The target was the copper resistance protein CopZ from Actinomycetota, or possibly one domain of it: MQERFEVPDVSCEHCKSAIEGALRPLAGVQSALVDVDGKTTIVDYDENVIDRGAIAAVIEEEGYPVST

The starting binder was an antibody Fv: VH: EVQLVESGAEVKKPGASVKVSCKASGYDFTSGSIHWVRQAPGQRLEWMGWIRPISGRTKYSQKFQDRVTITRDTSASTAYMELSSLRSEDTAIYYCARGFQLVPRGGRLRINRAIDYWGQGTLVTVSS VL: QSALTQPASVSGSPGQSITISCTGTSSDVGNFDYLSWFQQHPGKAPKLMLYDVSNRPSGVSSRFSGSKSGNTASLTISGLQAEDEADYYCSSITSDKKSVFGGGTKLTVL

Modelled complex:
């Protein structure tokens, strides 16, 4: 399953590295890519292992609120 | 069982630094956060900061941000807190504690934000 | 960091109920449900008694309950026992993902 998360506070490569580094090791996350200019994170994940809410919570715990 | 085991007591002189370790076991060290909280004798609990072991990202209390550094070694499942420029008022017990976790619930990972398990505490004494 | 406000001390007799308050702001207590309560006996590490305002961890007595109204959370201990005599701390997570503790409340069982 692929999903796009709006992350308006992403502003730099440091933000991108922090978010990707937190998401990529998670069980059920197959890939994670932050688009700094687009203010988004695109995540491929197994919805039977991890849900959207848990992915969003990880992004938020890194300091980047996720828009609905 | 979840355990957090801290390094032994330290005696330091003013102006020195101290580095306390916190070894985690019984859970996936990279799946959550580690907090550092201190308590001077007879005083309140005072939050110093946290680290997310997976990324190494930290947040610090404004009071300590100029003197505290929190790090980790994921291969050793260990977090560290270093406090520099020690003063006598830094005499306290320093705790590590487990925070934010992703936990299985109904076959899916769900978030749990509670600080739930604490180390035994490390006494740091700063005296001339 | 803003500190959460707790009374310095409370007391009660065995068998009574008591309530300890924890007051913050909308940015730490009011708009979020990340409020925890800890019990600390002398010489021991804190023990989690309640999390997410009112949830009890496994092994915590149902005599401990929690609630929140506006910017004030409350810990209620019913059926007071001598072993309940301890320090109690509330904590929360602020909007910028920092933790904050209350000043602590000493509970005396008379």
């Amino acid at each position: 399953m692929q999903e796009r998360f709006e992350v308006p506070d992403v502003s730099c490569e440091h933000c991108k590295s922090a978010i990707e580094g937190a998401l990529r090791p998670l069980a059920g996350v197959q890939s994670a890519l932050v688009d700094v200019d687009g203010k988004t994170t695109i995540v491929d994940y197994d919805e039977n292992v991890i849900d959207r809410g848990a992915i969003a919570a990880v992004i938020e715990e890194e300091g980047y609120p996720v828009s609905t | 069982e979840v355990q957090l085991v801290e390094s032994g007591a330290e005696v330091k002189k003013p102006g020195a630094s101290v580095k306390v370790s916190c070894k985690a076991s019984g859970y996936d060290f990279t799946s959550g956060s580690i907090h550092w909280v201190r308590q001077a004798p007879g005083q309140r609990l005072e939050w110093m900061g946290w680290i997310r072991p997976i990324s190494g990202r930290t947040k610090y209390s404004q009071k300590f941000q100029d003197r505290v550094t929190i790090t980790r070694d994921t291969s050793a499942s260990t977090a560290y807190m270093e406090l520099s420029s020690l003063r006598s008022e830094d005499t306290a017990i320093y705790y590590c504690a487990r925070g934010f976790q992703l936990v299985p619930r109904g076959g899916r990972l769900r978030i749990n934000r509670a600080i739930d398990y604490w180390g035994q505490g490390t006494l740091v004494t700063v005296s001339s | 960091q803003s500190a959460l406000t707790q009374p310095a001390s409370v007391s009660g007799s065995p068998g009574q109920s008591i309530t300890i308050s924890c007051t913050g702001t909308s940015s730490d207590v009011g708009n979020f449900d990340y409020l925890s309560w800890f019990q600390q006996h002398p010489g021991k590490a804190p023990k989690l008694m309640l999390y997410d305002v009112s949830n009890r961890p496994s092994g915590v007595s149902s005599r401990f309950s929690g609630s929140k109204s506006g910017n004030t959370a409350s810990l209620t201990i019913s059926g007071l026992q001598a072993e309940d005599e301890a320090d109690y701390y509330c904590s929360s997570i602020t909007s910028d993902k920092k933790s904050v503790f209350g000043g602590g409340t000493k509970l005396t069982v008379l």

The site centered on a helical stretch of the target, with A57 and V58 beside the acidic E60, E61 and E62, flanked by A22 and loop residues such as L26, A27, V49 and I50. Binder residues carry H: or L: for the heavy or light chain and are numbered sequentially along each, while target residues have no prefix. Every structure and binding effect described here was computed, not measured.

At the start, CDR-H2 faced E62, the long CDR-H3 laid hydrophobic side chains across the site, and H:R113 and L:K97 paired with E61. Each mutant was built on the best design so far, the parent sequence.

With the starting design as the baseline, H:L102N + H:G107L lowered predicted affinity. In CDR-H3, H:L102 had rested against L26, while H:G107 only grazed N48. The mutant could not be placed reliably, so its contacts were unknown. A polar amide is a poor partner for leucine, and replacing glycine restricts a loop, so either substitution may have been costly.

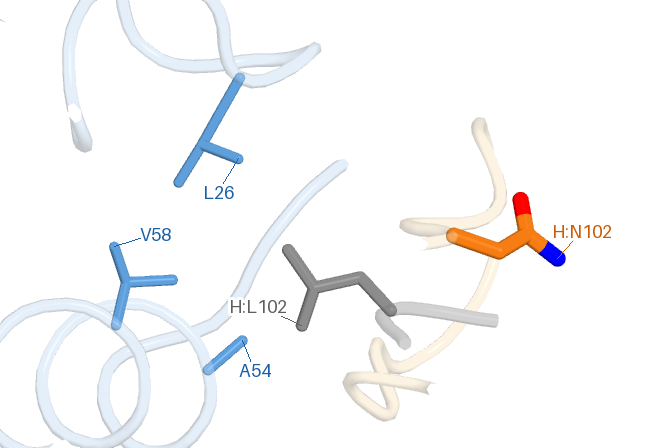
H:L102N near target L26, A54 and V58, with the old side chain gray, the new one orange and target residues blue. In every panel, a dashed line is a polar contact in that particular model; only those that persist from model to model count as bonds in the text.

From what the model said, H:S55D + H:G107E + H:L109G likely diminished binding. H:S55 had hydrogen-bonded to E62, and H:L109 had leaned on A27 and I50 while pairing its backbone with V49. No dependable pose emerged. Aspartate may have repelled E62, and glycine at H:109 left no side chain for the hydrophobic patch.

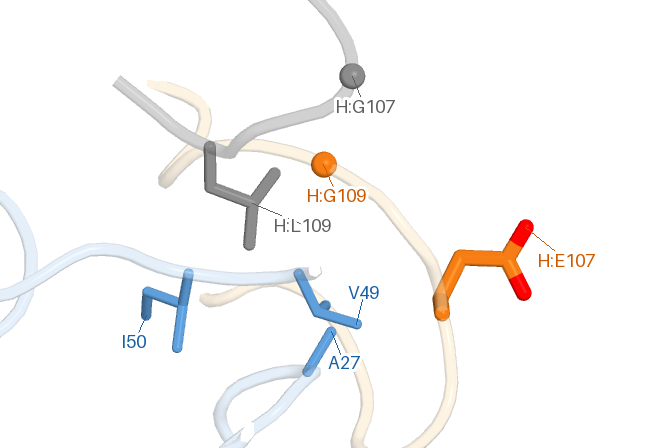
H:L109G and H:G107E with target A27, V49 and I50.

Once H:R52F + H:I111E was introduced, the predicted interaction weakened. H:R52 had lain against E61 and formed a salt bridge with E62, and H:I111 had covered A57. The new arrangement was uncertain, but phenylalanine offers a carboxylate no polar partner, and glutamate would bring negative charge to an already acidic helix.

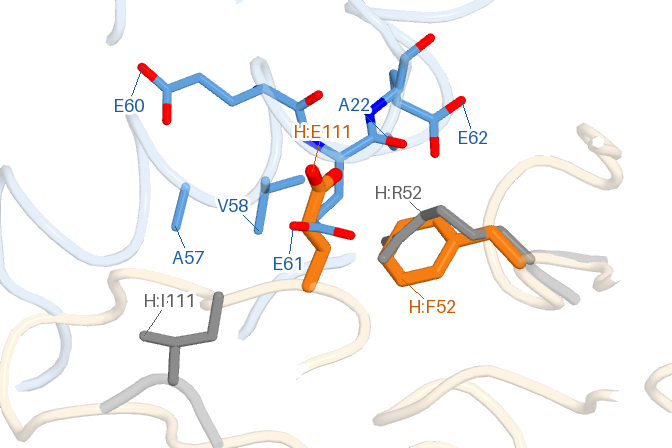
H:R52F and H:I111E, laid onto the earlier design's pose, with target A57, E61 and E62.

H:R52S + H:P53R + H:R110Y gave what was likely a better binder than the parent sequence. H:S52 traded the salt bridge to E62 for a hydrogen bond and close contact. H:R53 reached the backbone of A22, where proline had made no lasting contact, and H:Y110 gave up the salt bridge to D51.

Around them, H:S33 gained a hydrogen bond to E61, and the backbones of H:I54 and H:S55 bonded to E62. H:L109 left I50, while H:R113 and L:K97 lost their salt bridges to E61. The smaller serine perhaps let CDR-H2 close around E62, though no substitution was tested alone. All three were carried forward.

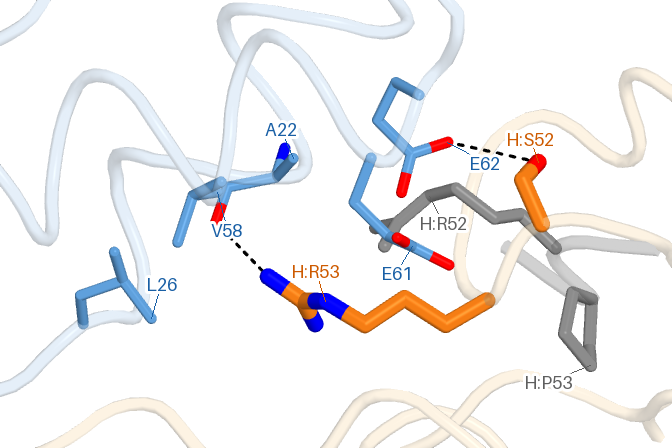
H:R52S and H:P53R with target A22, E61 and E62, the old binder laid onto the new pose.

Against that new parent sequence, H:S52A + H:R53T + H:S55V sharply lowered predicted affinity. Both serines had bonded to E62, and the arginine to the backbone of A22. The model found no convincing complex. Removing both hydroxyls plausibly left the E62 carboxylate short of partners.

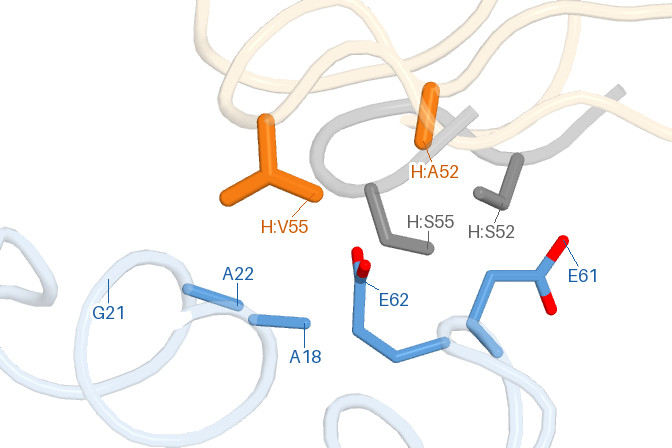
H:S55V and H:S52A with target A22, E61 and E62.

According to the model, H:S33I + H:R113H likely diminished binding a great deal. H:S33, in CDR-H1, had bonded to E61, and H:R113 had by now paired with E60. There was no reliable pose to inspect, but isoleucine lacks the hydroxyl and histidine is shorter and mostly neutral, so both glutamates may have lost support.

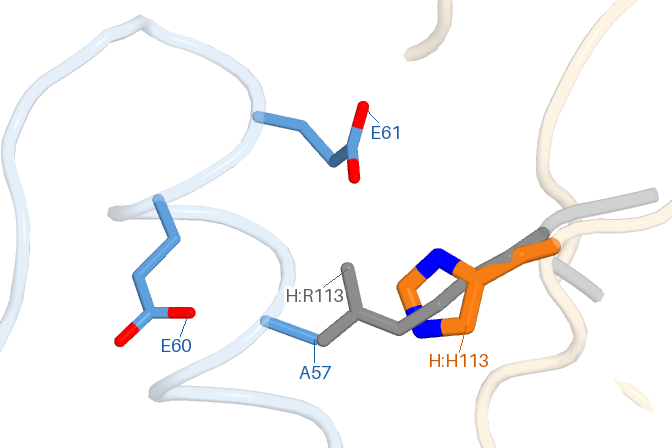
H:R113H with target A57, E60 and E61.

With H:R53P + H:F100W in place, the predicted interaction persisted about unaltered. Proline dropped the bond to A22, and tryptophan kept the phenylalanine's contacts with V58 and E61 but not A57. The H:S33 bond to E61 and the CDR-H2 backbone bonds to E62 disappeared, while H:I54 met G21 and H:R108 formed a salt bridge with D51. Gains and losses may have balanced, and the parent sequence was kept.

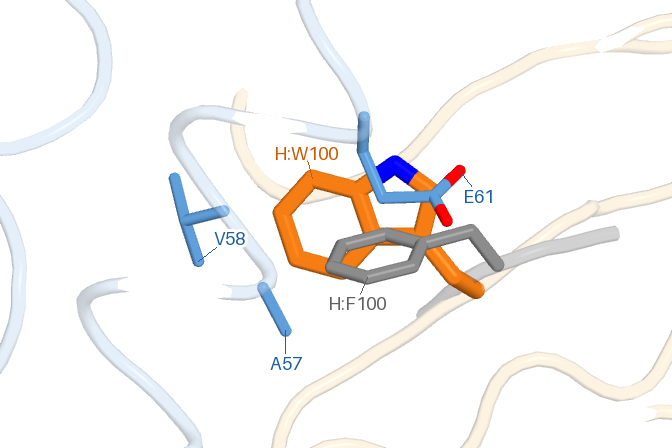
H:F100W with target A57, V58 and E61.

H:F100V + H:G107N + H:I111V made for a much poorer predicted binder than the parent sequence. H:F100 had spanned A57, V58 and E61, H:I111 had covered A54 and A57, and H:G107 had skimmed N48 and V49. The mutant's placement was unresolved. Two valines may have been too short to cover the helix, and the loop had also lost its glycine.

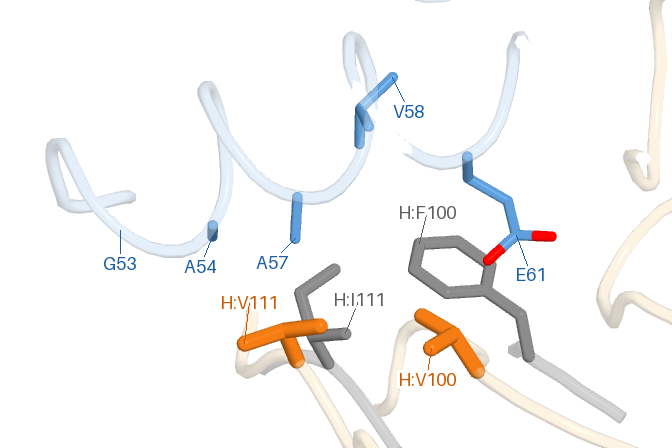
H:I111V and H:F100V with target A54, A57, V58 and E61.

Relative to the parent sequence, H:S52R + H:F100S + H:L109Y greatly lowered computed affinity, leaving no trustworthy pose. It replaced the serine at E62, the ring over A57, V58 and E61, and the leucine touching L26 and backbone-paired with V49. Arginine had been accommodated at H:52 in the starting design, so the lost ring or the bulky tyrosine may also have mattered.

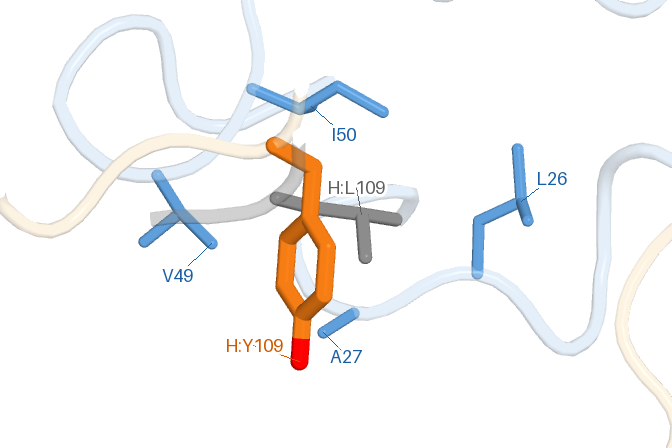
H:L109Y with target L26, A27, V49 and I50.

The model indicated that H:S55D + H:R57K likely diminished binding severely. H:S55 had held E62 through side chain and backbone, while H:R57 lay along G63 and Y64 and bonded to the latter. The new contacts could not be established. Charge repulsion at E62 was again plausible, and lysine lacks arginine's flat, hydrogen-bonding head.

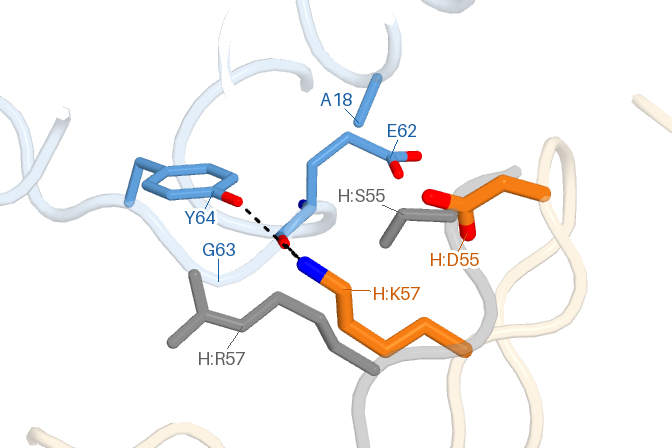
H:R57K and H:S55D with target E62, G63 and Y64.

Once H:L102I + H:L109I was introduced, the predicted interaction strengthened. H:I102 stayed on L26. H:I109 kept the backbone bond to V49 but now sat against A27 and I50, where the leucine had touched L26. Elsewhere, H:W50 gained contact and a hydrogen bond with E61, and H:R108 left V49. Branching nearer the backbone perhaps fitted this patch better with the same hydrophobic bulk. Both substitutions entered the parent sequence.

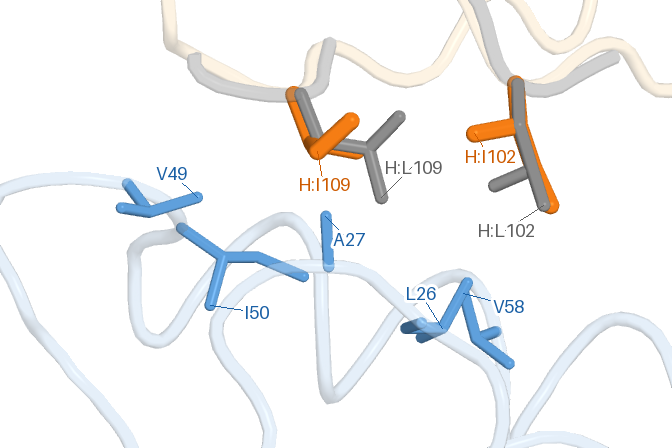
H:L109I and H:L102I with target L26, A27, V49 and I50.

H:R53N + L:K97R was likely a poorer binder than this parent sequence. H:R53 had only brushed A22, V58 and E62, and asparagine made no steady contact. In CDR-L3, L:R97 exchanged the lysine's salt bridge with E60 for a bond to that residue's backbone, kept touching E60 and P65, and added G63. Meanwhile H:S52 and H:I54 lost packing on E62, and H:I54 its backbone bond there. That loosening could explain the decline.

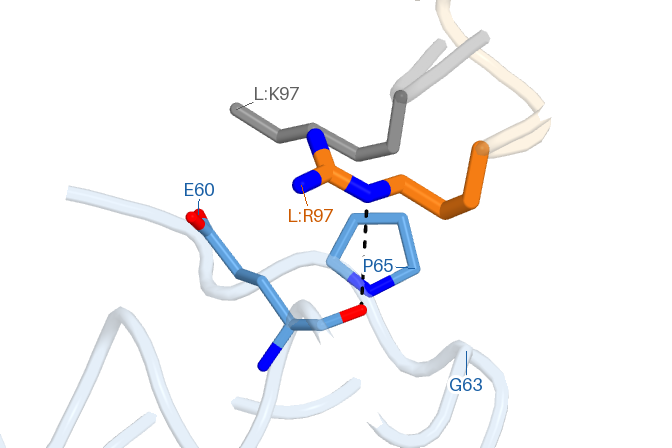
L:K97R with target E60, G63 and P65.

With the parent sequence as the baseline, H:S52K + H:F100W + H:R108L lowered predicted affinity steeply, and no credible pose remained. H:S52 had bonded to E62, H:F100 had covered V58 and E61, and H:R108 to the side had bonded to the backbones of E47 and N48. Tryptophan had been tolerated in an earlier mutant, so suspicion fell more on lysine crowding E62 or on leucine's inability to replace the arginine's bonds.

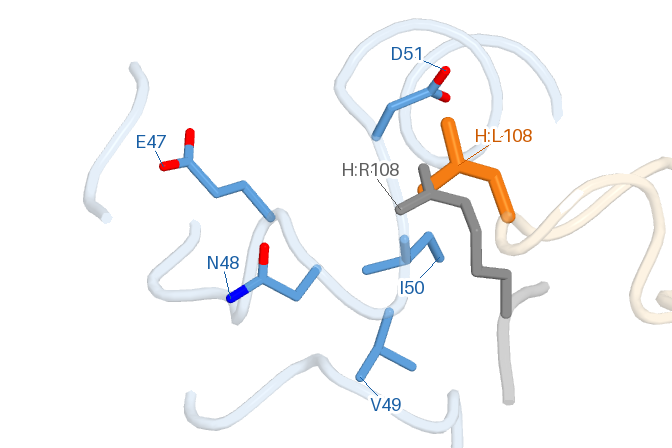
H:R108L with target E47, N48 and V49.

From what the model said, H:I109V + H:R113K likely had little effect on binding. Valine preserved the contacts with A27 and I50 and the backbone bond to V49. Lysine lost the E60 salt bridge and only grazed A57 and E60, while H:S55 gained a backbone bond to the target's H14. That salt bridge thus seemed dispensable here, or was compensated. Neither substitution was retained.

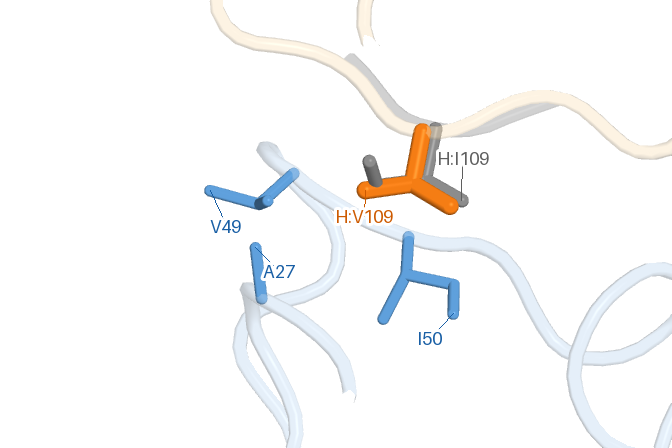
H:I109V with target A27, V49 and I50.

After H:P104L + H:N112I went in, the computed interaction strengthened. Neither CDR-H3 position had made steady contact before; afterward H:L104 just brushed A27, and H:I112 still made none. The contacts did not explain the gain, which might have come from the loop's own shape. Both substitutions were carried forward.

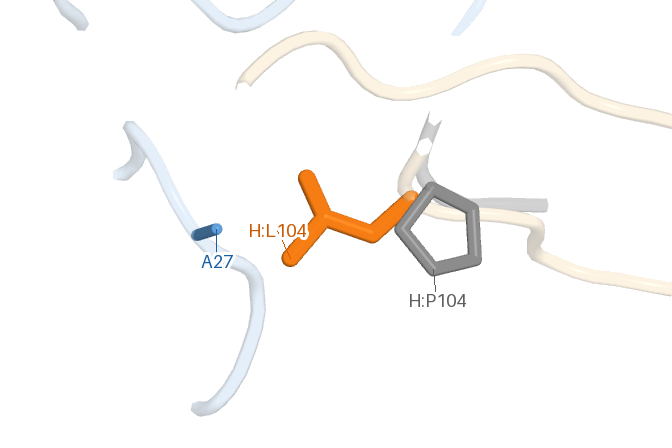
H:P104L with target A27.

H:Q101F + L:K97R yielded what was likely a poorer binder than the updated parent sequence. Neither glutamine nor phenylalanine at H:101 engaged the target. L:R97 kept the salt bridge to E60 but lost the lysine's packing against it. This small change left the cause unclear, although both mutants containing L:K97R had declined.

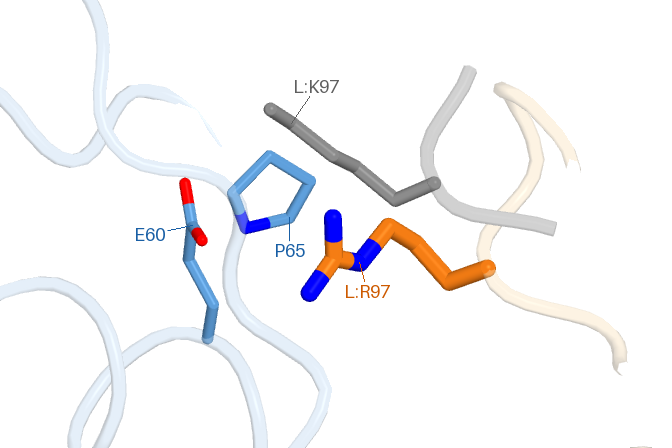
L:K97R with target E60 and P65.

Compared with the parent sequence, H:R57G + H:F100P + H:I109L lowered predicted affinity by a wide margin. H:R57 had engaged G63 and Y64, H:F100 had covered A57, V58 and E61, and H:I109 had touched L26, A27 and I50. The model could not position the mutant with confidence. Leucine had served at H:109 before, so losing the arginine and the ring seemed the likelier cause.

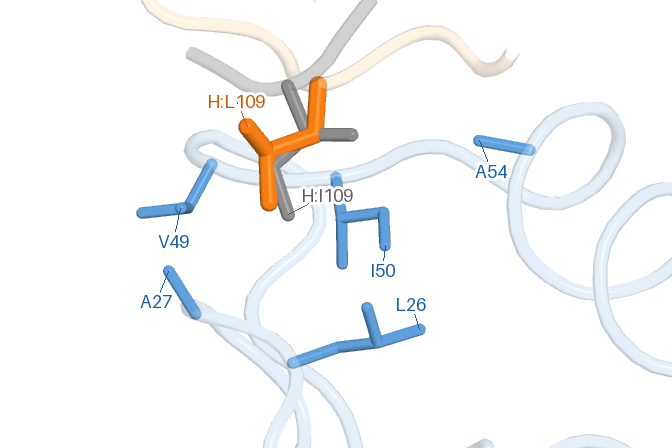
H:I109L with target L26, A27, V49 and I50.

By the model's account, H:R53Y + H:R57L + H:R108K likely diminished binding. H:Y53 lost the arginine's faint contacts. H:L57 still touched G63 but lost both the bond to its backbone and the contact with Y64, and H:K108 only skimmed N48 and V49 instead of bonding to the N48 backbone. H:T30 gained contact with P25, while L:K97 lost its E60 salt bridge. Together, these losses of polar contacts probably outweighed the new packing.

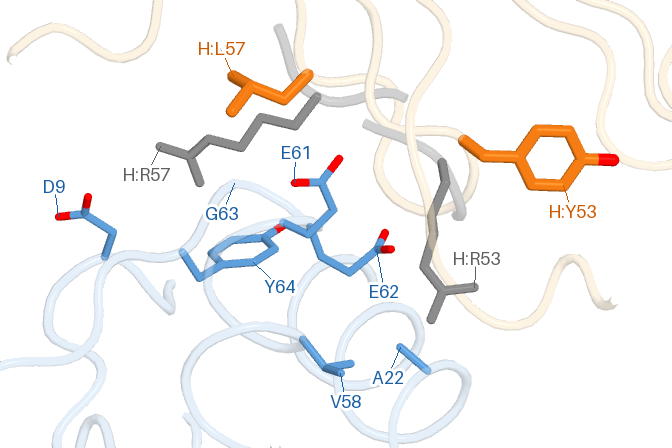
H:R57L and H:R53Y with target A22, E62, G63 and Y64.

The best design overall carried H:R52S + H:P53R + H:L102I + H:P104L + H:L109I + H:R110Y + H:N112I. It was predicted to bind far better than the start, with moderate confidence in the modelled interface.

Its sequence was: VH: EVQLVESGAEVKKPGASVKVSCKASGYDFTSGSIHWVRQAPGQRLEWMGWISRISGRTKYSQKFQDRVTITRDTSASTAYMELSSLRSEDTAIYYCARGFQIVLRGGRIYIIRAIDYWGQGTLVTVSS VL: QSALTQPASVSGSPGQSITISCTGTSSDVGNFDYLSWFQQHPGKAPKLMLYDVSNRPSGVSSRFSGSKSGNTASLTISGLQAEDEADYYCSSITSDKKSVFGGGTKLTVL

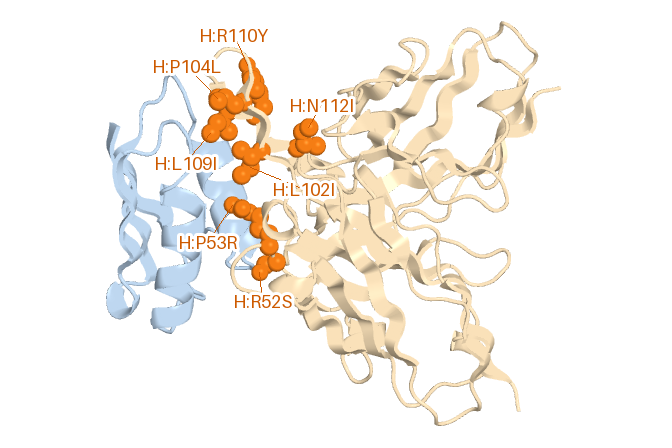
The whole final complex, with the target pale blue, the binder pale orange and side chains that differ from the start as orange spheres.

So what did this target want? Since substitutions always came in groups, each preference remains an inference. Around E61 and E62, the predictions favored neutral hydrogen-bond donors: serines at H:33, H:52 and H:55, supported by H:W50 and the CDR-H2 backbone. At the edges they favored positive charge near E60, from L:K97 and H:R113, and arginines at H:57 and H:108 to reach the backbones of G63 and N48.

Between these, the predictions favored hydrophobic cover: an aromatic ring at H:100 over V58 and E61, isoleucine at H:111 over A54 and A57, isoleucine at H:102 against L26, and isoleucine or valine at H:109 against A27 and I50, its backbone paired with V49. They disfavored mutants that put acids beside the target's glutamates, stripped the hydroxyls near E61 and E62, shrank H:100, or replaced the glycine at H:107.